Q: The target is the Pyrobaculum protein "Conserved within P. aerophilum", possibly one domain of it: MELYFAFKKDPPKEWEGITGVKAVRADQLSSIEGKFVVVVGDRELAERLRVGYLSEEEAQEFLEFLKRKLAGQAQ

The starting antibody Fv is: VH: QITLKESGPTLVKPTQTLTLTCTFSGFSIDTDLAGISWIRQPPGKALEWLASINWFGSKRNNPSLKSRLTVTKDTSKNQVVLTMTNMDPVDTATYYCARSTLAGRAGYAFDVWGQGTLVTVSS VL: DIQMTQSPSSLSTSVGDRVTITCRASQGISSSLAWYQQKPGKAPKLLIYAADDLESGVASRFSGSGSGTDFTFTISSLQPEDVATYFCQQTYESPYTFGQGTKLEIK

Folding the sequences together gives this model.
Amino acid sequence: MELYFAFKKDPPKEWEGITGVKAVRADQLSSIEGKFVVVVGDRELAERLRVGYLSEEEAQEFLEFLKRKLAGQAQ
Amino acid sequence: QITLKESGPTLVKPTQTLTLTCTFSGFSIDTDLAGISWIRQPPGKALEWLASINWFGSKRNNPSLKSRLTVTKDTSKNQVVLTMTNMDPVDTATYYCARSTLAGRAGYAFDVWGQGTLVTVSS
Amino acid sequence: DIQMTQSPSSLSTSVGDRVTITCRASQGISSSLAWYQQKPGKAPKLLIYAADDLESGVASRFSGSGSGTDFTFTISSLQPEDVATYFCQQTYESPYTFGQGTKLEIK
Repeated sequence: MELYFAFKKDPPKEWEGITGVKAVRADQLSSIEGKFVVVVGDRELAERLRVGYLSEEEAQEFLEFLKRKLAGQAQ
Repeated sequence: QITLKESGPTLVKPTQTLTLTCTFSGFSIDTDLAGISWIRQPPGKALEWLASINWFGSKRNNPSLKSRLTVTKDTSKNQVVLTMTNMDPVDTATYYCARSTLAGRAGYAFDVWGQGTLVTVSS
Repeated sequence: DIQMTQSPSSLSTSVGDRVTITCRASQGISSSLAWYQQKPGKAPKLLIYAADDLESGVASRFSGSGSGTDFTFTISSLQPEDVATYFCQQTYESPYTFGQGTKLEIK
């Protein structure tokens, strides 16, 4: 099952090319079925879509975790 | 079948450091996008959330306990460890570890709990 | 910190009766509320999350409602096995605080 981070607006560019998560605009998702969907930084949107929520701070921590994991693998 | 189990000492003297280990099976914290939390319950009293750690290592501690708490995980062993310093008789409680599925709508609700371990702090 | 206040603190009623327990948050928490059942000597069991979503495997006689600050937990027809203490929990922000509990007994 794939992990999606859904944003109200365009995802920040730092999410481009990151392995382990797909950053998308929430309105670009055709379906949440079969996906792990988490809304970043917008509780109202997460509630409306009936999906998970992460704060922007938590999402940033996850991005840094993924970058370190990828850097360790490249070495 | 998802299970969690708390292990560690059941009797601790005041000022000592408590170390509790949560060993879980039936899920992987990383692949199931889970969090593990520690919650305690003094005899006959309300539950108190202590700390959480999620699949990517983000941590939260109850500010009422300040820097007494450290939570760490070892994904390869399916373990999360709580360390609580400077124990006092008021810290006598049953200590639970519990799972949350943070990618889901439940958030920091705890869908599976360990059986709990009573830790008594006495001189 | 968000304080959660439950009412009543204890309740004694008959098998088949409708049970209502309330939980009030000291500030708005949207729908970020869970309900737990705890039997003596056992860990809590999650019944309801997100105010009104029934956890998988939980009997349909249990339900929840509310948003903002006022929440209600209902057992539509009390069964003997429902004797327990019930807790609400806000899941909105840390520290994730619990209500003090409601002890439910059968007459």

What is the site like?

A: Strand residues L3, F5, F36 and V38, loop residue L54 and helical F62 and F65 offer hydrophobic surface. R43, E47, R50, E58, E61 and K69 supply charges. Target residues have no prefix, while H: and L: mark the antibody's heavy and light chains, each numbered sequentially. All structures and outcomes here are computed, with no confirmation by experiment.

Q: What does H:T31->Y + H:L33->F + H:F56->M do?

A: It scores below the parent sequence, meaning the best design so far. In CDR-H1, H:F33 trades L3 and F36 for F62, and H:Y31 grazes K69. In CDR-H2, methionine loses the ring's contact with E58, as do H:R60 and H:Y108 their own E58 contacts.

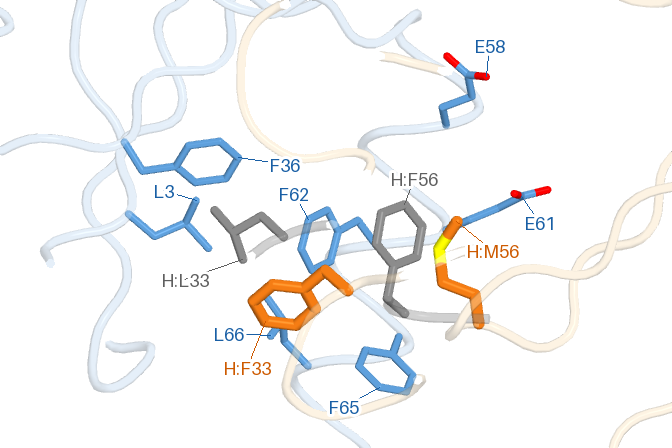
H:F56->M + H:L33->F near F36, E58 and F62, with old side chains gray, new ones orange and target residues blue. In every panel, a dashed line is a polar contact in that particular model; the description keeps to bonds found in a majority of the models.

Q: And H:D30->E + H:R60->K + H:G104->S?

A: Computed binding goes up, making this the parent sequence. The longer H:E30 just reaches F65 and K69, H:K60 keeps CDR-H2's salt bridge to E58, and H:S104 in CDR-H3 skims G52 as glycine does. These small differences don't clearly explain the gain.

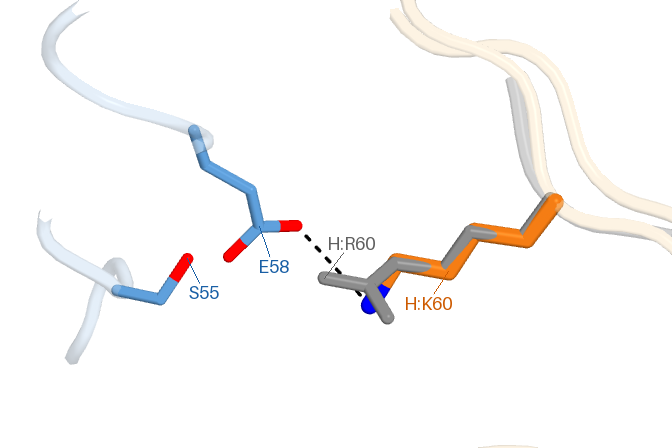
H:R60->K beside S55 and E58.

Q: What about H:A103->F + H:S104->M + L:Y92->E?

A: The calculation strongly disfavors it. In the parent sequence, H:A103 brushes F36, V37 and V38, and L:Y92 in CDR-L3 rests against R43. The variant cannot be placed reliably, so its contacts offer no explanation.

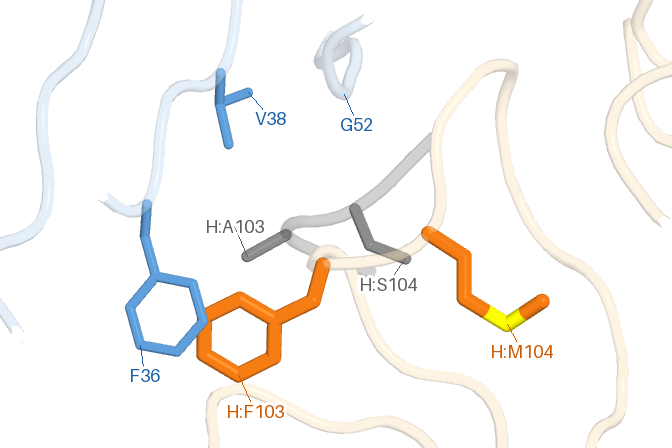
H:A103->F + H:S104->M laid onto the earlier pose, near F36, V38 and G52.

Q: How does H:F56->Y + H:G107->K fare?

A: The modelled interface deteriorates. Tyrosine adds hydrogen bonds to E61 and the E58 backbone, while H:K107 in CDR-H3 reaches E58 and the Y53 backbone. The added bonds leave the decline unexplained.

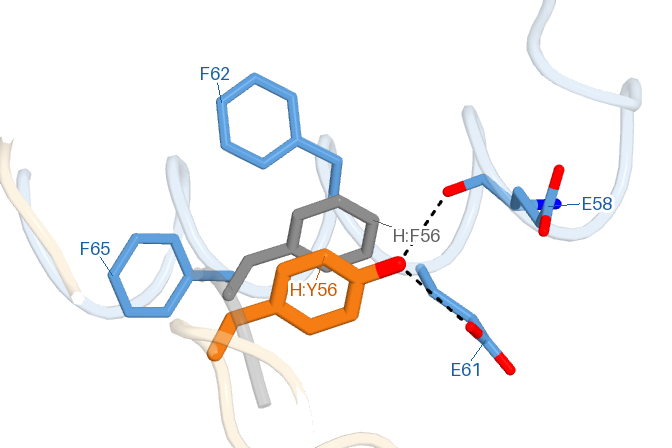
H:F56->Y among E58, E61, F62 and F65.

Q: And H:E30->D + H:S58->G + H:K60->R?

A: Computed binding goes down. The shorter H:D30 withdraws from F65 and K69, glycine removes a CDR-H2 hydrogen bond to E61, and H:R60 pairs with E61 instead of E58. The hold on this helix probably loosens.

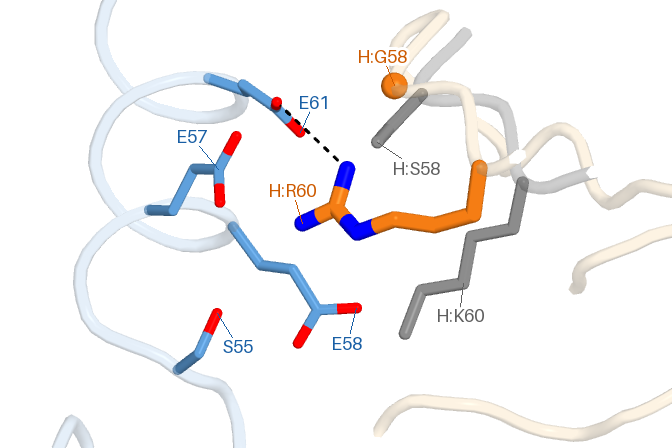
H:K60->R + H:S58->G near E58 and E61.

Q: What happens with H:W55->F + H:F56->Y + H:K60->R?

A: This CDR-H2 variant is disfavored. H:F55 still meets F62 and H:R60 still pairs with E58. H:Y56 gives up packing against E58, but no mutation can be singled out.

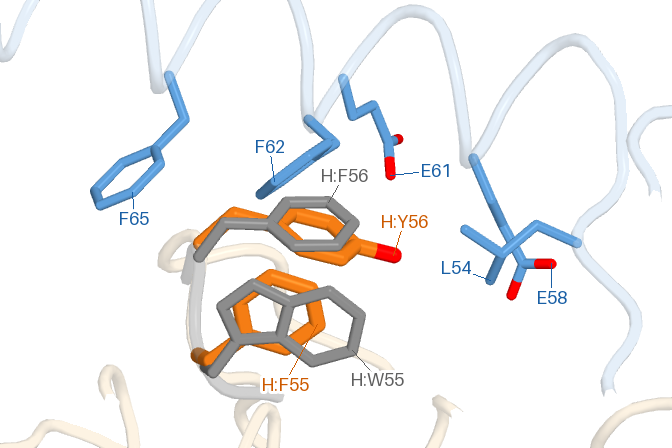
H:F56->Y + H:W55->F beside E58, F62 and F65.

Q: And with H:W55->F + H:A103->F?

A: The modelled interface improves, and both mutations are kept. Where alanine hardly reaches the strands, H:F103 nestles against L3, F5, F36, V38, L54 and F62, though H:L33 loses L3. Filling this hydrophobic patch plausibly helps, but H:F55 also adds F65 to its F62 contact and may share the credit.

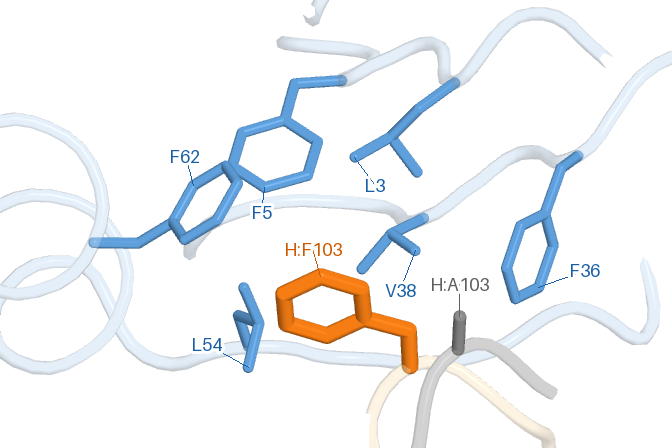
H:A103->F among L3, F5, F36, V38, L54 and F62.

Q: What about H:L102->V + H:G107->K + L:E55->Q?

A: It is favored and becomes the parent sequence. Unlike glycine, H:K107 forms a salt bridge with E58 and a hydrogen bond to the Y53 backbone. H:V102 grazes L54, H:E30 settles against F65, and L:Q55 in CDR-L2 stays off the target. The same lysine contacts appear in the disfavored pairing with H:F56->Y, so context seems to matter.

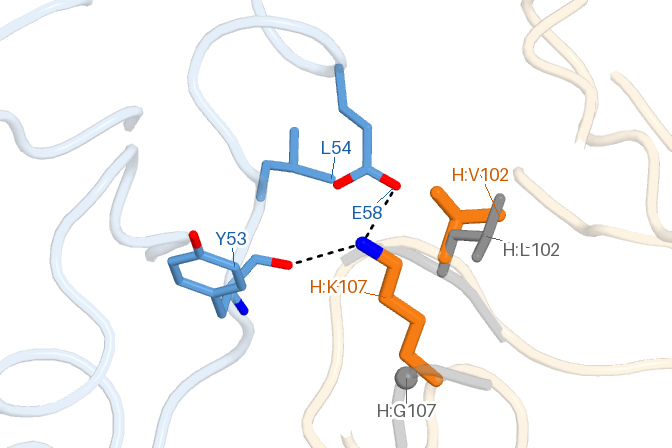
H:G107->K + H:L102->V near Y53, L54 and E58.

Q: How about H:S104->N + L:S30->N + L:Y92->D?

A: Computed binding is essentially unchanged, so the parent sequence stays. L:D92 swaps packing against R43 for a salt bridge, retaining the backbone hydrogen bond. L:N30 in CDR-L1 leans more on E47, and H:N104 still only skims G52.

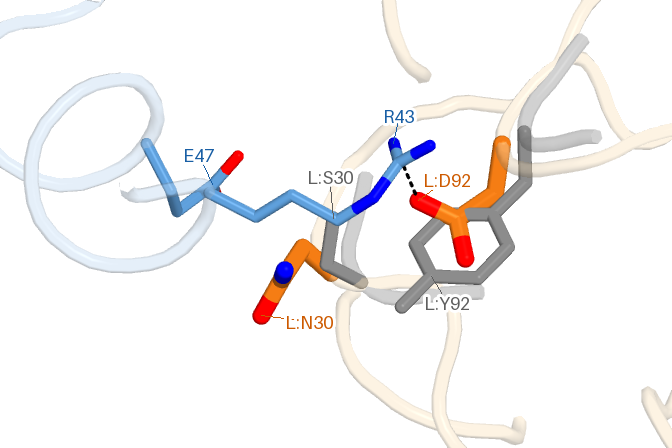
L:Y92->D + L:S30->N beside R43 and E47.

Q: What does H:R105->N + H:Y108->W + L:S30->Y + L:S31->D do?

A: It scores far below the parent sequence. In CDR-H3, H:N105 retains little of arginine's packing against R50 and V51, and H:W108 leaves the target. L:Y30 lies against E47, but L:D31 replaces a hydrogen bond to that glutamate with a probably repulsive charge. The antibody shifts, losing the H:K107 bonds and the salt bridge from L:D52 to R50.

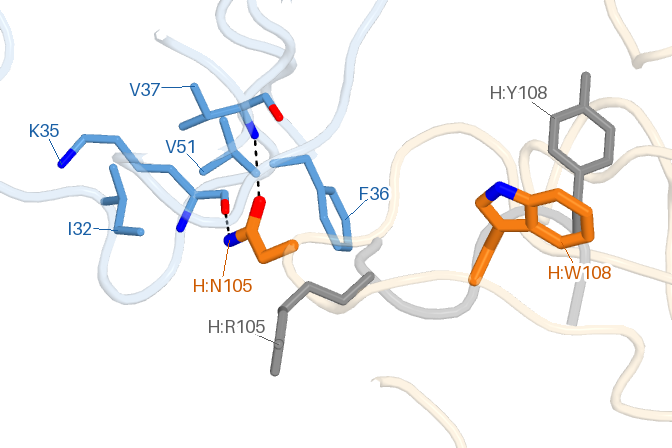
H:R105->N + H:Y108->W near K35, F36 and V51, with the old binder laid onto the new pose.

Q: And H:E30->D + H:F103->A?

A: Computed binding drops sharply. Alanine gives up the ring's broad hydrophobic packing, while aspartate loses the K69 salt bridge and most contact with F65. Both side chains seem too short.

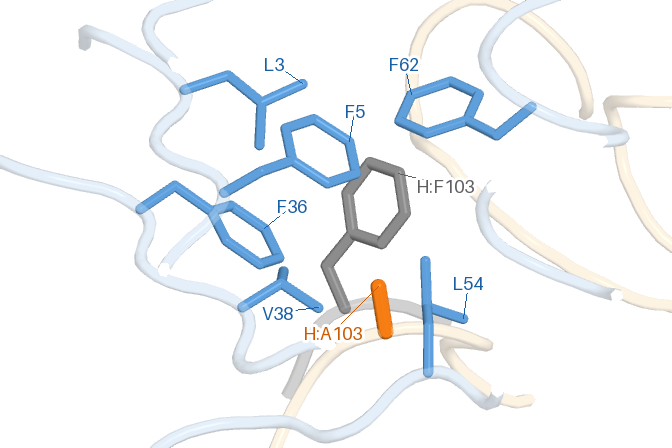
H:F103->A among L3, F36, V38 and F62.

Q: What about H:L33->M + H:F56->Y + H:T101->P + H:S104->T?

A: The calculation favors this variant, and all its mutations carry forward. H:M33 and H:T104 gain packing against F36, H:Y56 donates a hydrogen bond to the E58 backbone, and H:P101 makes no lasting contact. Covering F36 may be what helps, since H:Y56 also occurs in disfavored variants.

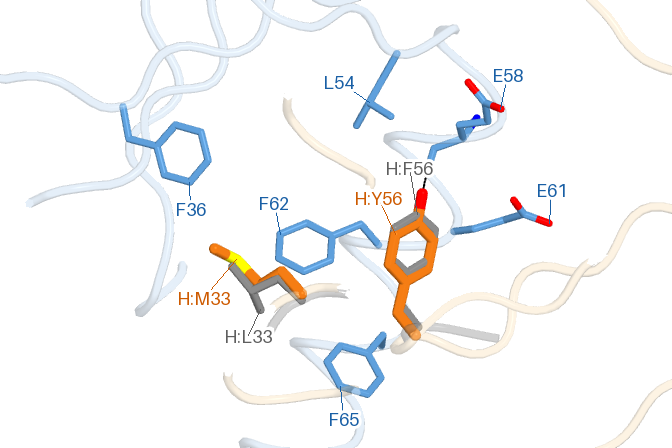
H:F56->Y + H:L33->M near F36, E58 and F62.

Q: How does H:S58->K + H:F103->K + H:R105->D fare?

A: The modelled interface deteriorates badly. H:K103 leaves the hydrophobic patch, probably because burying a charge is costly, and H:D105 loses R50 and V51. H:K58 gains a salt bridge to E61, but the antibody moves and H:K60 parts from E58.

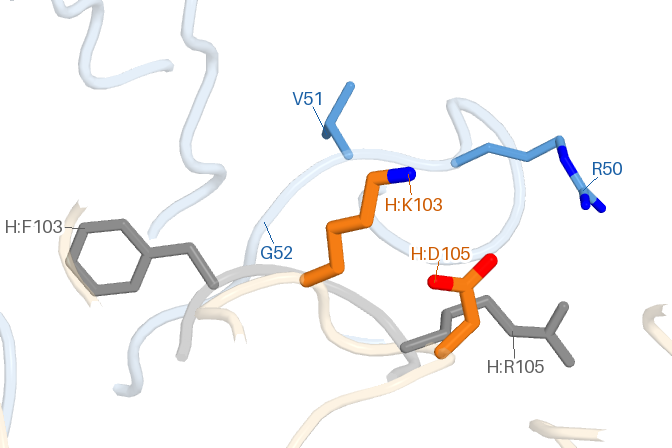
H:F103->K + H:R105->D near R50, V51 and G52, with the old binder laid onto the new pose.

Q: And H:F55->Y + H:Y56->L + L:S31->T?

A: It is heavily disfavored. H:Y55 and L:T31 preserve their positions' contacts, but leucine loses F62 and the E58 backbone bond. Nearby, H:S58 and H:K60 lose their bonds to the helix, suggesting that a ring at H:56 helps seat CDR-H2.

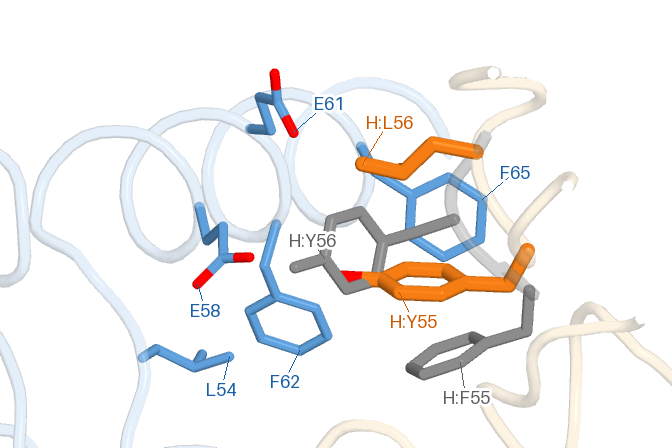
H:Y56->L + H:F55->Y beside E58, F62 and F65.

Q: What happens with H:K60->E + H:F103->E?

A: Computed binding falls steeply. H:E60 loses the E58 salt bridge, and H:E103 retains only V38, while H:M33 and H:T104 let go of F36. Carboxylates seem ill suited both beside an acid and against nonpolar strands.

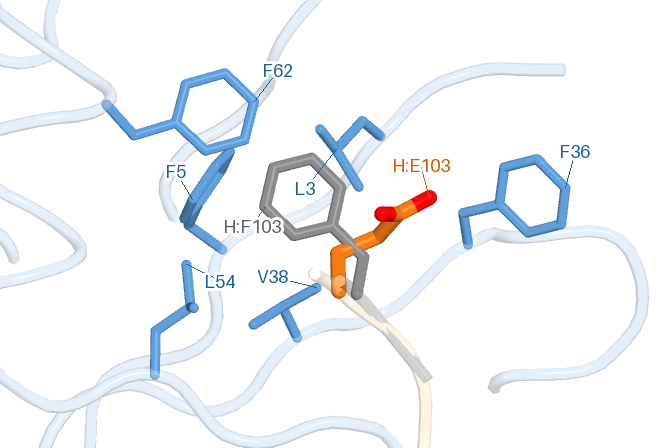
H:F103->E among L3, F36, V38 and L54.

Q: And with H:K60->D + H:F103->Y + H:R105->P?

A: This scores far below the parent sequence. Tyrosine keeps the hydrophobic contacts except F36, but H:D60 loses E58 and proline loses R50. The damage may therefore arise largely outside H:103.

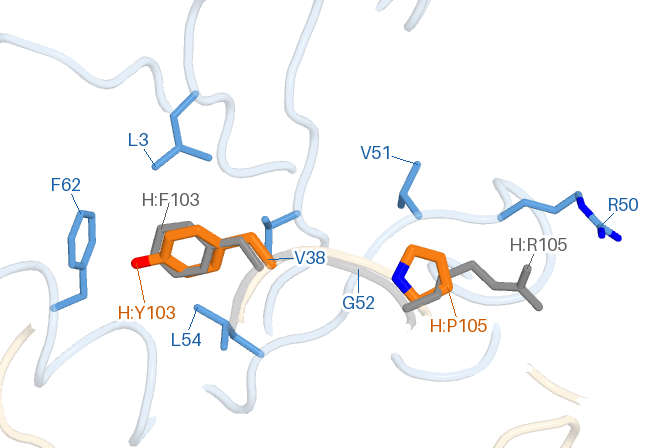
H:F103->Y + H:R105->P near V38, R50, V51 and F62.

Q: What about H:S58->G + L:S30->R + L:D53->N?

A: It scores about level, and the parent sequence stays. Glycine drops the E61 hydrogen bond, and L:N53 the R50 salt bridge. L:R30 trades its E47 hydrogen bond for packing against E47 and the like-charged R43. The lost bonds appear dispensable, or are offset.

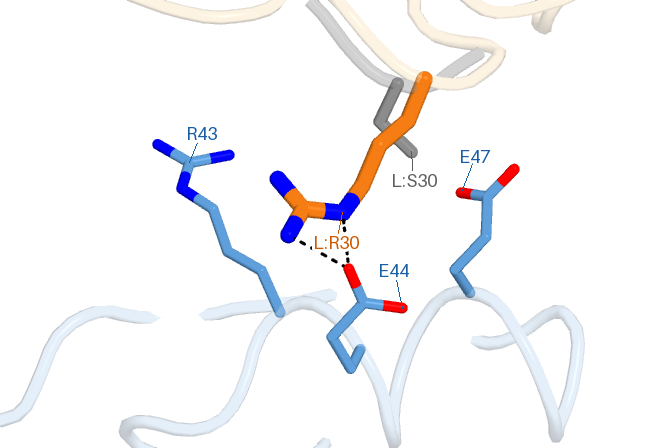
L:S30->R beside R43, E44 and E47.

Q: And H:S58->N + H:F103->I + H:R105->P + L:D53->W?

A: The modelled interface deteriorates. Isoleucine stays on the hydrophobic patch but misses F5 and F62. Proline loses R50, L:W53 replaces its position's R50 salt bridge with packing, and H:N58 still bonds to E61. Any of these losses could contribute.

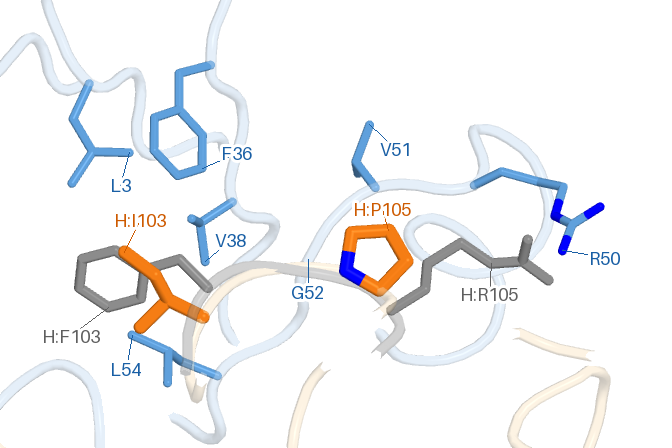
H:F103->I + H:R105->P near L3, F36, R50 and V51.

Q: Which design comes out best?

A: The variant that introduces H:L33->M + H:F56->Y + H:T101->P + H:S104->T, on top of the mutations already kept. It scores far above the start, with a confidently predicted interface.

Its sequence is: VH: QITLKESGPTLVKPTQTLTLTCTFSGFSIETDMAGISWIRQPPGKALEWLASINFYGSKKNNPSLKSRLTVTKDTSKNQVVLTMTNMDPVDTATYYCARSPVFTRAKYAFDVWGQGTLVTVSS VL: DIQMTQSPSSLSTSVGDRVTITCRASQGISSSLAWYQQKPGKAPKLLIYAADDLQSGVASRFSGSGSGTDFTFTISSLQPEDVATYFCQQTYESPYTFGQGTKLEIK

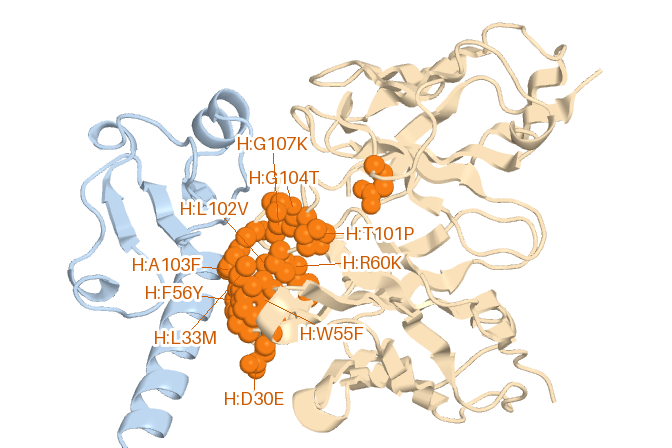
The whole final complex, with the target pale blue, the binder pale orange and side chains that differ from the start as orange spheres.

Q: What does this target want from a binder?

A: The predictions favor a hydrophobic center, with phenylalanine at H:103 spanning the strands, L54 and F62, and H:M33 and H:T104 covering F36. Along the helix they favor aromatic rings at H:55 and H:56 against F62 and F65, lysines at H:60 and H:107 facing E58, and glutamate at H:30 reaching K69. H:R105 lies against R50 and V51 despite the like charge, while the light chain offers hydroxyls to E47 and acids to R50.

Because the mutations come in groups, these preferences are inferences. The calculation disfavors variants with a small or charged residue at H:103, an acid at H:60 or L:31, a nonaromatic residue at H:56, or a replacement for H:R105.